# Fitting a nanobody to a hydrophobic helical surface of a MerR-type protein

A surface rich in leucine, isoleucine and phenylalanine offers few hydrogen bonds to guide a partner into place. A binder must instead match its shape, burying nonpolar side chains without stranding polar ones. Such a site was addressed here with a nanobody against an HTH merR-type domain-containing protein from unclassified Candidatus Dependentiae. All structures and outcomes below were predicted by computation, and none was measured.

Target sequence: MAQWLIKEISDLTKVSVRMLHHYDKLGLLKPSVRASNNYRYYSEQDLAKLQQIIALKFFGFGLGQIKNILQKN

Starting nanobody: QVQLQESGGGLVQAGGSLRLSCAKSGRPESEARAGWFRQAPGKEREFVAAIKWSDGRINYADSVKGRFTILRDKGMNTAYLQMNSLEPEDTAVYYCAAHTKLPGKKISKFFWGQGTQVTVSS

Here is the predicted structure of the unmutated complex.
């Protein structure tokens, strides 16, 4: 299964590492995979969620609204 | 790769209605979203409405809530914007937008239509 460190998913999606930390702190998106080396990784599900966050920001939603929308999945 | 074609714009008197259509080429994936933006003369493009293709969840800009309705027809791969109670301030070029993955790709991209003019006369 594909997994990404924060810098890797940042490079892939063009969302800054600072913004990804912000999403983690808000509980909007967290790296959901813990590896045996104690590093945390983003899963394929996490990437899909990040792309939905990107889409909803593009369509004019604030982060609070996005969190509510994604929690109603 | 993905082509969006808007139709349904035109001239209408205040209080009237129009329905915009946006036909999308290709098959939408489960996380795809479509929506509309508009740009009035001298203003920045602003969000109007969006719909998640798979489940039909909808979001509107506050300025159009209660007057506009976004719909999708999965079989026709088409999104619609029903615009009721139109006001002169709704005059703008309306653009369809989509956010979707291409086949075999992990990263979604944004696609835009060419725009359709809506003019609301008082």
């Amino acid at each position: 299964m594909a997994q990404w460190l924060i810098k890797e998913i940042s490079d892939l999606t063009k969302v800054s590492v600072r913004m990804l930390h912000h999403y983690d702190k808000l509980g909007l998106l967290k790296p959901s995979v813990r590896a045996s080396n104690n590093y945390r990784y983003y899963s394929e599900q996490d990437l899909a969620k990040l792309q939905q966050i990107i889409a909803l920001k593009f369509f004019g939603f604030g982060l609070g609204q996005i969190k509510n929308i994604l929690q109603k999945n | 790769q993905v082509q969006l074609q808007e139709s349904g714009g035109g001239l209408v008197q205040a209080g009237g209605s129009l329905r915009l259509s946006c036909a999308k080429s290709g098959r939408p994936e489960s996380e795809a979203r479509a929506g509309w933006f508009r740009q009035a003369p001298g203003k920045e493009r602003e969000f109007v409405a969006a719909i998640k293709w798979s489940d039909g969840r909808i979001n509107y800009a506050d300025s159009v809530k209660g007057r506009f309705t976004i719909l999708r027809d999965k079989g026709m791969n088409t999104a619609y914007l029903q615009m009721n109670s139109l006001e002169p301030e709704d005059t703008a070029v309306y653009y369809c937008a989509a956010h979707t993955k291409l086949p075999g790709k992990k990263i979604s991209k944004f696609f835009w239509g060419q725009g359709t003019q809506v003019t609301v006369s008082s």

Numbering runs sequentially along each chain rather than following an antibody scheme. Every change was made in the nanobody, and each mutant was compared with its parent, the best design up to that point.

## 1. Position 99

Isoleucine in place of His99 was predicted to destabilize the complex. This CDR3 histidine had rested on target Ala55, and the mutant found no reliable pose. A branched side chain may have been a poor substitute for a flat ring.

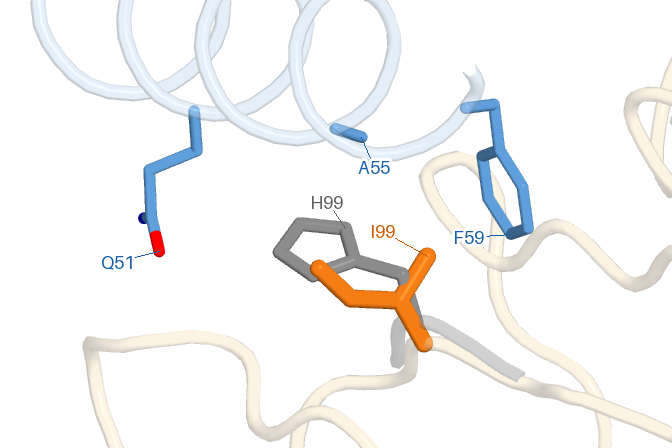
Isoleucine in place of His99 on the parent's pose near target Gln51, Ala55 and Phe59, with the old side chain gray, the new one orange and target residues blue. In every panel, a dashed line is a polar contact in that particular model; the text counts only contacts that most of the models share.

## 2. Position 57

Valine in place of Arg57 was disfavored by the calculation. The CDR2 arginine had only grazed target Ile69 and Lys72, so its contacts did not explain why the binding mode became uncertain.

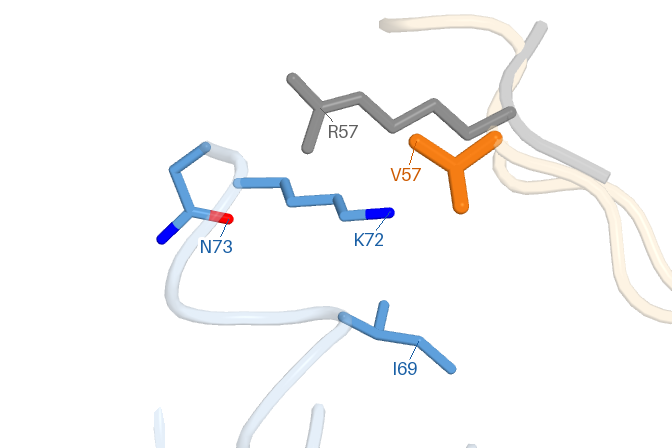
Valine in place of Arg57 on the parent's pose, near target Ile69, Lys72 and Asn73.

## 3. Positions 31, 33, 57 and 108

With isoleucine in place of Glu31, alanine of Arg33, threonine of Arg57 and arginine of Ser108, predicted binding was weaker. In CDR1, Arg33 had covered target Leu56 and Phe59, while the backbone of Ser108 in CDR3 had hydrogen-bonded to target Gln51. No dependable pose emerged, and no single change could be blamed.

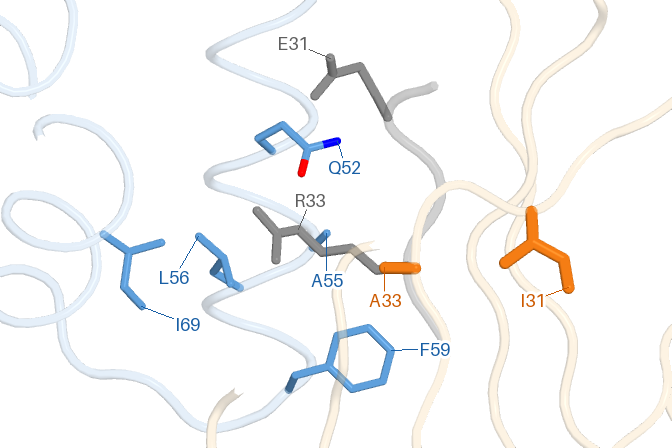
Alanine and isoleucine in place of Arg33 and Glu31 on the parent's pose, near target Gln52, Leu56 and Phe59.

## 4. Positions 35, 50, 59 and 110

Isoleucine in place of Gly35, serine of Ala50, threonine of Asn59 and tyrosine of Phe110 together underperformed in silico, leaving the pose unresolved. Ala50 had met target Phe59, and Phe110 had lain across target Ile54, Ala55 and Phe58. New hydroxyl groups may have been costly to bury against these nonpolar partners.

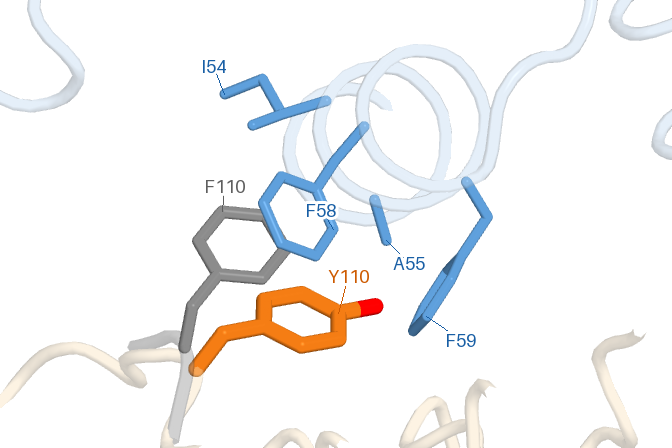
Tyrosine in place of Phe110 on the parent's pose, near target Ile54, Ala55, Phe58 and Phe59.

## 5. Position 58

The calculation disfavored threonine in place of Ile58. This CDR2 residue had made no persistent contact with the target, so the interface offered no explanation for the mutant's uncertain placement.

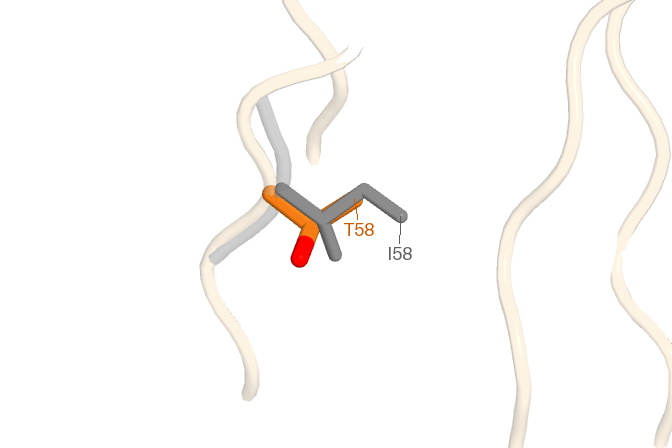
Threonine in place of Ile58 on the parent's pose, with no target residue near enough to draw.

## 6. Positions 33 and 103

Alanine in place of Arg33, with tyrosine in place of Pro103, weakened predicted binding. Of the original pair, only Arg33 had consistently touched the target, at Leu56 and Phe59. Without a credible pose, the effects of shortening it and of removing a CDR3 proline could not be separated.

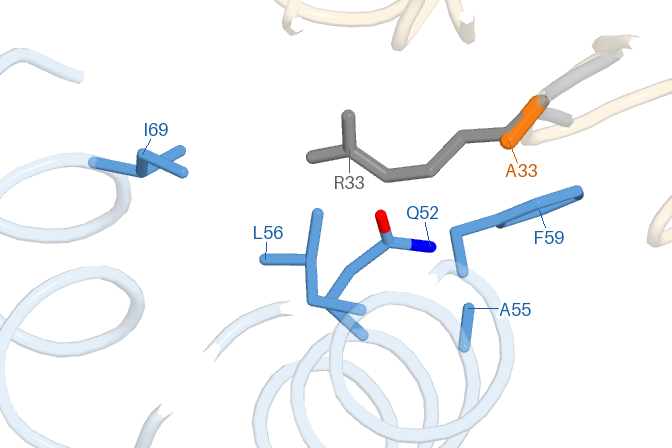
Alanine in place of Arg33 on the parent's pose, near target Ala55, Leu56 and Phe59.

## 7. Positions 32, 57, 99 and 106

Valine in place of Ala32, valine of Arg57, tyrosine of His99 and leucine of Lys106 were together predicted to stabilize the complex. Where histidine had met only target Ala55, Tyr99 also reached target Gln51, Ile54 and Phe59, and hydrogen-bonded to the Gln51 backbone. Leu106 kept the main-chain bond from its position to Gln51 and added packing against target Trp4 and Leu47. Val57, disfavored alone, now met target Phe61, while Val32 made no lasting contact.

Broader nonpolar coverage plausibly explained the gain, although no change was isolated. This mutant became the parent.

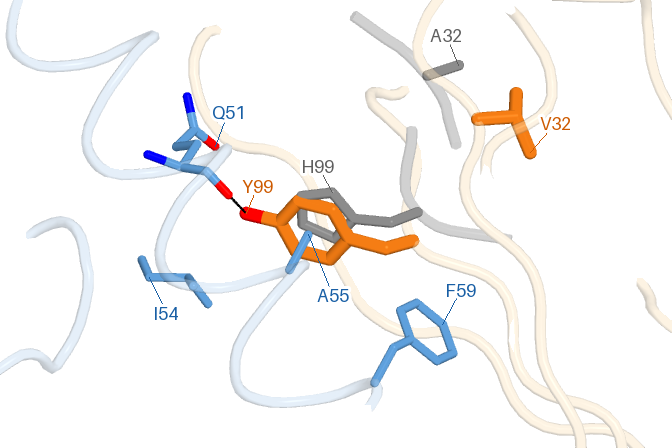
Tyrosine and valine in place of His99 and Ala32, near target Gln51, Ile54, Ala55 and Phe59.

## 8. Positions 50, 97, 107 and 108

Predicted binding weakened with leucine in place of Ala50, isoleucine of Ala97, valine of Ile107 and threonine of Ser108. The alanines had sat against target Phe59 and Phe58, respectively, and Ile107 against target Leu12 and Leu47. The pose was no longer well defined, perhaps through crowding at the aromatic rings or the shorter reach of valine.

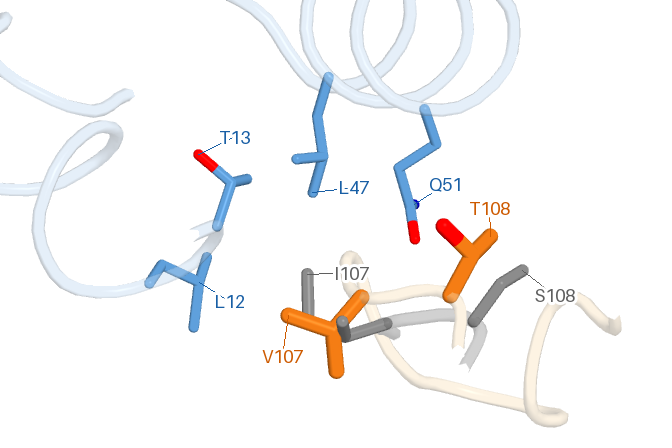
Valine and threonine in place of Ile107 and Ser108 on the parent's pose, near target Leu12, Leu47 and Gln51.

## 9. Position 107

Lysine in place of Ile107 was predicted to destabilize the complex severely, and no reliable pose remained. Isoleucine had fitted against target Leu12 and Leu47, which presumably could not compensate a charged amine for the loss of surrounding water.

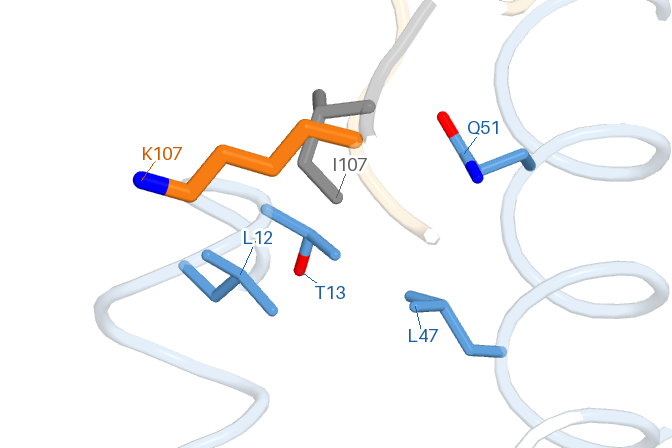
Lysine in place of Ile107 on the parent's pose, near target Leu12, Thr13 and Leu47.

## 10. Positions 33, 34, 50 and 99

A mutant with asparagine in place of Arg33, glutamine of Ala34, proline of Ala50 and leucine of Tyr99 was strongly disfavored by the calculation. All the replaced residues had bordered target Phe59. Polar amides beside that ring, a proline in a β-strand or loss of the tyrosine could each have left the pose undetermined.

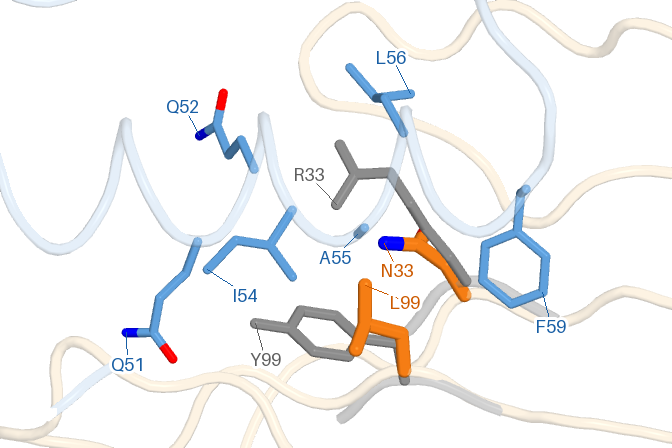
Leucine and asparagine in place of Tyr99 and Arg33 on the parent's pose, near target Gln51, Ala55 and Phe59.

## 11. Positions 33, 58, 98 and 99

Phenylalanine in place of Arg33, leucine of Ile58, tyrosine of Ala98 and phenylalanine of Tyr99 left predicted binding essentially unchanged. Phe33 covered target Ala55, Leu56 and Phe59, as arginine had, while Leu58 and Tyr98 remained peripheral. Phe99 lacked the hydrogen bond but still lay on target Gln51 and Ala55, suggesting that the ring mattered more than the hydroxyl. The parent was retained.

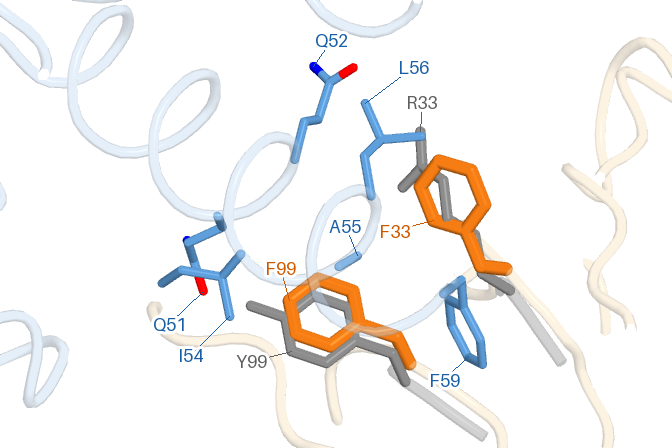
Phenylalanines in place of Tyr99 and Arg33, near target Gln51, Ala55, Leu56 and Phe59.

## 12. Positions 34 and 106

Threonine in place of both Ala34 and Leu106 underperformed in silico, with no trustworthy pose. Ala34 had merely brushed target Phe59, whereas Leu106 had pressed against target Trp4 and Leu47. Threonine may have been too short and polar to replace that leucine.

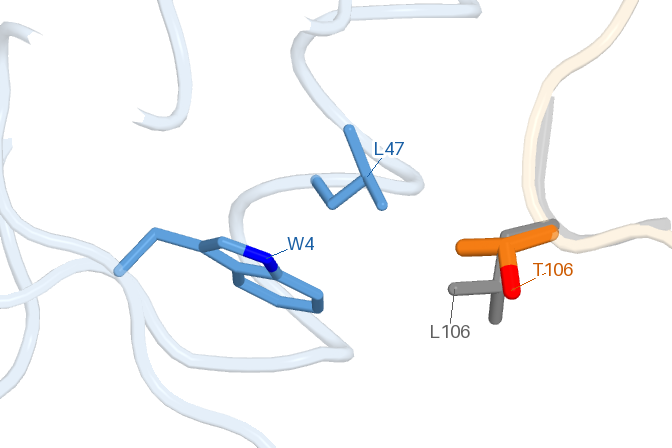
Threonine in place of Leu106, near target Trp4 and Leu47.

## 13. Position 106

With glutamine in place of Leu106, predicted binding was much weaker, and the nanobody could not be placed with confidence. The hydrogen bond to target Gln51 had needed only main-chain atoms, so this single change pointed to leucine's hydrophobic contact with target Trp4 and Leu47.

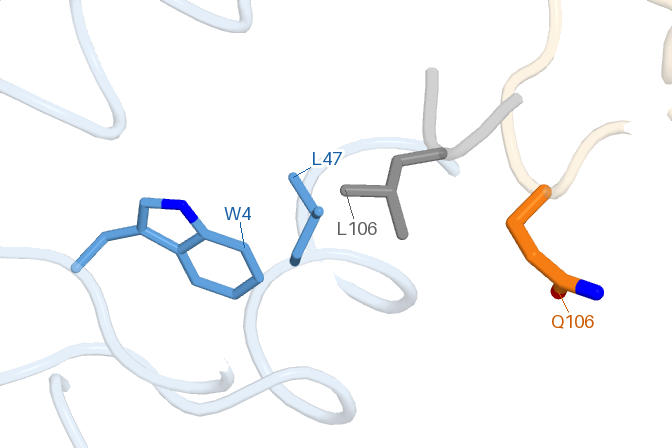
Glutamine in place of Leu106 on the parent's pose, near target Trp4 and Leu47.

## 14. Position 33

Alanine in place of Arg33 made predicted binding much stronger. Alanine stayed on target Phe59 but relinquished target Ala55 and Leu56, and other nanobody residues took over: Val32 met target Gln52 and Ala55, and Lys52 met target Leu56. Contacts from nanobody Phe47 to target Gly60 and from nanobody Ala97 to target Phe58 were lost.

Removing a bulky side chain apparently let its neighbors settle closer. The same change had appeared in disfavored mutants 3 and 6, but with other changes and a parent lacking Val32. It was now carried forward.

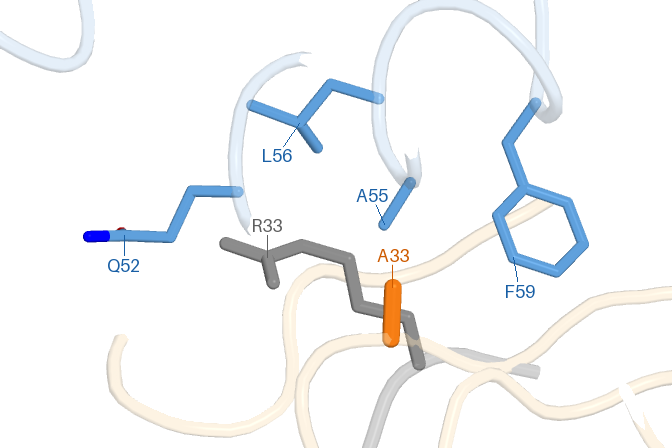
Alanine in place of Arg33, near target Gln52, Ala55, Leu56 and Phe59.

## 15. Positions 59, 99, 108 and 110

The calculation strongly disfavored serine in place of Asn59, leucine of Tyr99, aspartate of Ser108 and tyrosine of Phe110 in combination. Nanobody Asn59 had hydrogen-bonded to the backbone of target Phe59 and Gly60, and Ser108 to target Gln51, while both rings had covered target Ile54 and Ala55. With polar and nonpolar anchors altered together, the loss of a defined pose had no assignable cause.

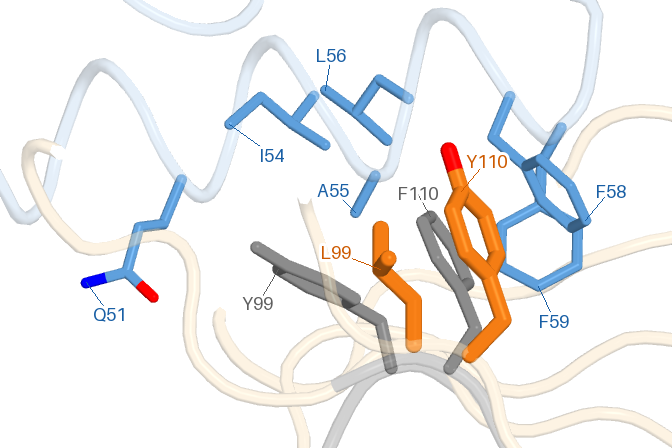
Tyrosine and leucine in place of Phe110 and Tyr99 on the parent's pose, near target Ile54, Ala55 and Phe58.

## 16. Positions 34 and 103

Valine in place of Ala34, with tyrosine in place of Pro103, outperformed the parent in silico. Direct contacts did not explain this, since Val34 still only skimmed target Phe59 and Tyr103 had no steady partner. Elsewhere, nanobody Tyr99 gained a hydrogen bond to target Gln51 and Phe110 left target Ala55, hinting at a small CDR3 rearrangement. Both changes were kept.

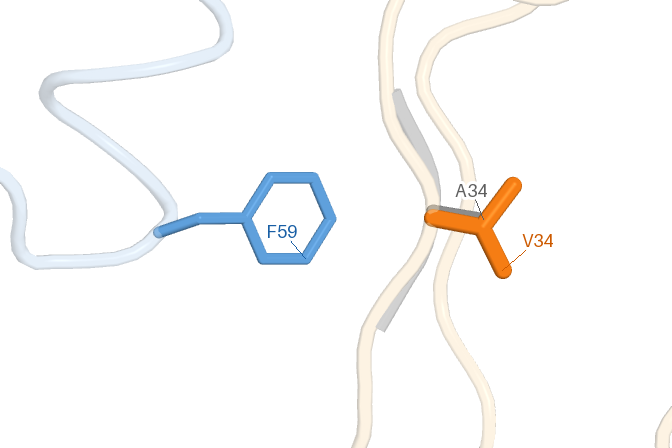
Valine in place of Ala34, near target Phe59.

## 17. Position 107

Phenylalanine in place of Ile107 underperformed by a wide margin in silico. The ring retained target Leu12 and Leu47 and also reached target Thr13, but nanobody Tyr99 lost its hydrogen bond to target Gln51. The extra bulk may have displaced CDR3, suggesting that this position required the right shape as well as hydrophobicity.

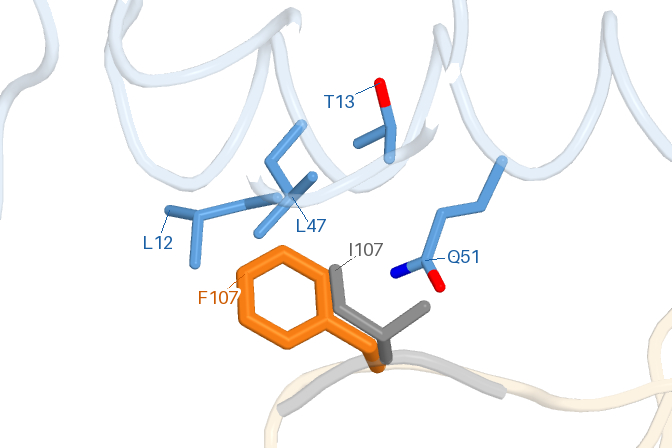
Phenylalanine in place of Ile107, near target Leu12, Thr13, Leu47 and Gln51.

## 18. Positions 99 and 108

Isoleucine in place of Tyr99 and arginine in place of Ser108 were predicted to destabilize the complex greatly. Both original residues had hydrogen-bonded to target Gln51, and no convincing pose survived. The result was consistent with mutant 1, which also lost the ring at position 99, although the arginine may have contributed.

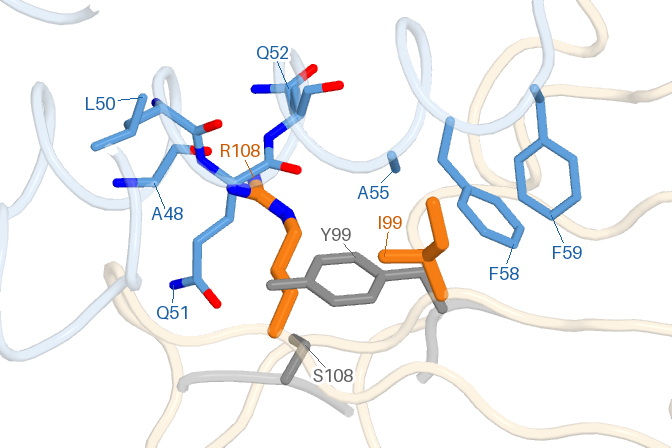
Isoleucine and arginine in place of Tyr99 and Ser108 on the parent's pose, near target Gln51, Ala55 and Phe58.

## The final design

The best design was mutant 16, which had a confidently modelled interface and much stronger predicted binding than the start. It carried Val32, Ala33, Val34, Val57, Tyr99, Tyr103 and Leu106.

Final nanobody: QVQLQESGGGLVQAGGSLRLSCAKSGRPESEVAVGWFRQAPGKEREFVAAIKWSDGVINYADSVKGRFTILRDKGMNTAYLQMNSLEPEDTAVYYCAAYTKLYGKLISKFFWGQGTQVTVSS

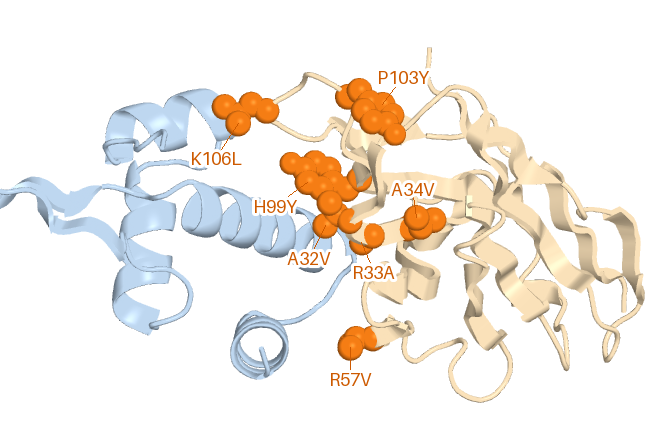
The final complex, with the target pale blue, the nanobody pale orange and the changed side chains as orange spheres.

## What the predictions favored at this site

Target Phe58 and Phe59 anchored the interface, enclosed by the nanobody's aromatic Phe37, Phe47, Phe110 and Trp112 and its small Ala33, Ala50 and Ala97. Alanine was favored over arginine at position 33 once Val32 and the accompanying changes were present. Target Trp4, Leu12 and Leu47 were best served by aliphatic Leu106 and Ile107, and target Ile54 and Ala55 by an aromatic ring at position 99. Nanobody Val57 and Lys52 covered the edge formed by target Leu56, Phe61 and Ile69.

Hydrogen bonds ran from nanobody Tyr99 and the backbone at 106 and 108 to target Gln51, and from nanobody Asn59 to the target backbone. The predictions argued against polar residues at 106, charge or aromatic bulk at 107, and aliphatic residues at 99. Every mutant altering Ala50, Asn59, Ser108 or Phe110 was also disfavored, although none of those changes was tested alone.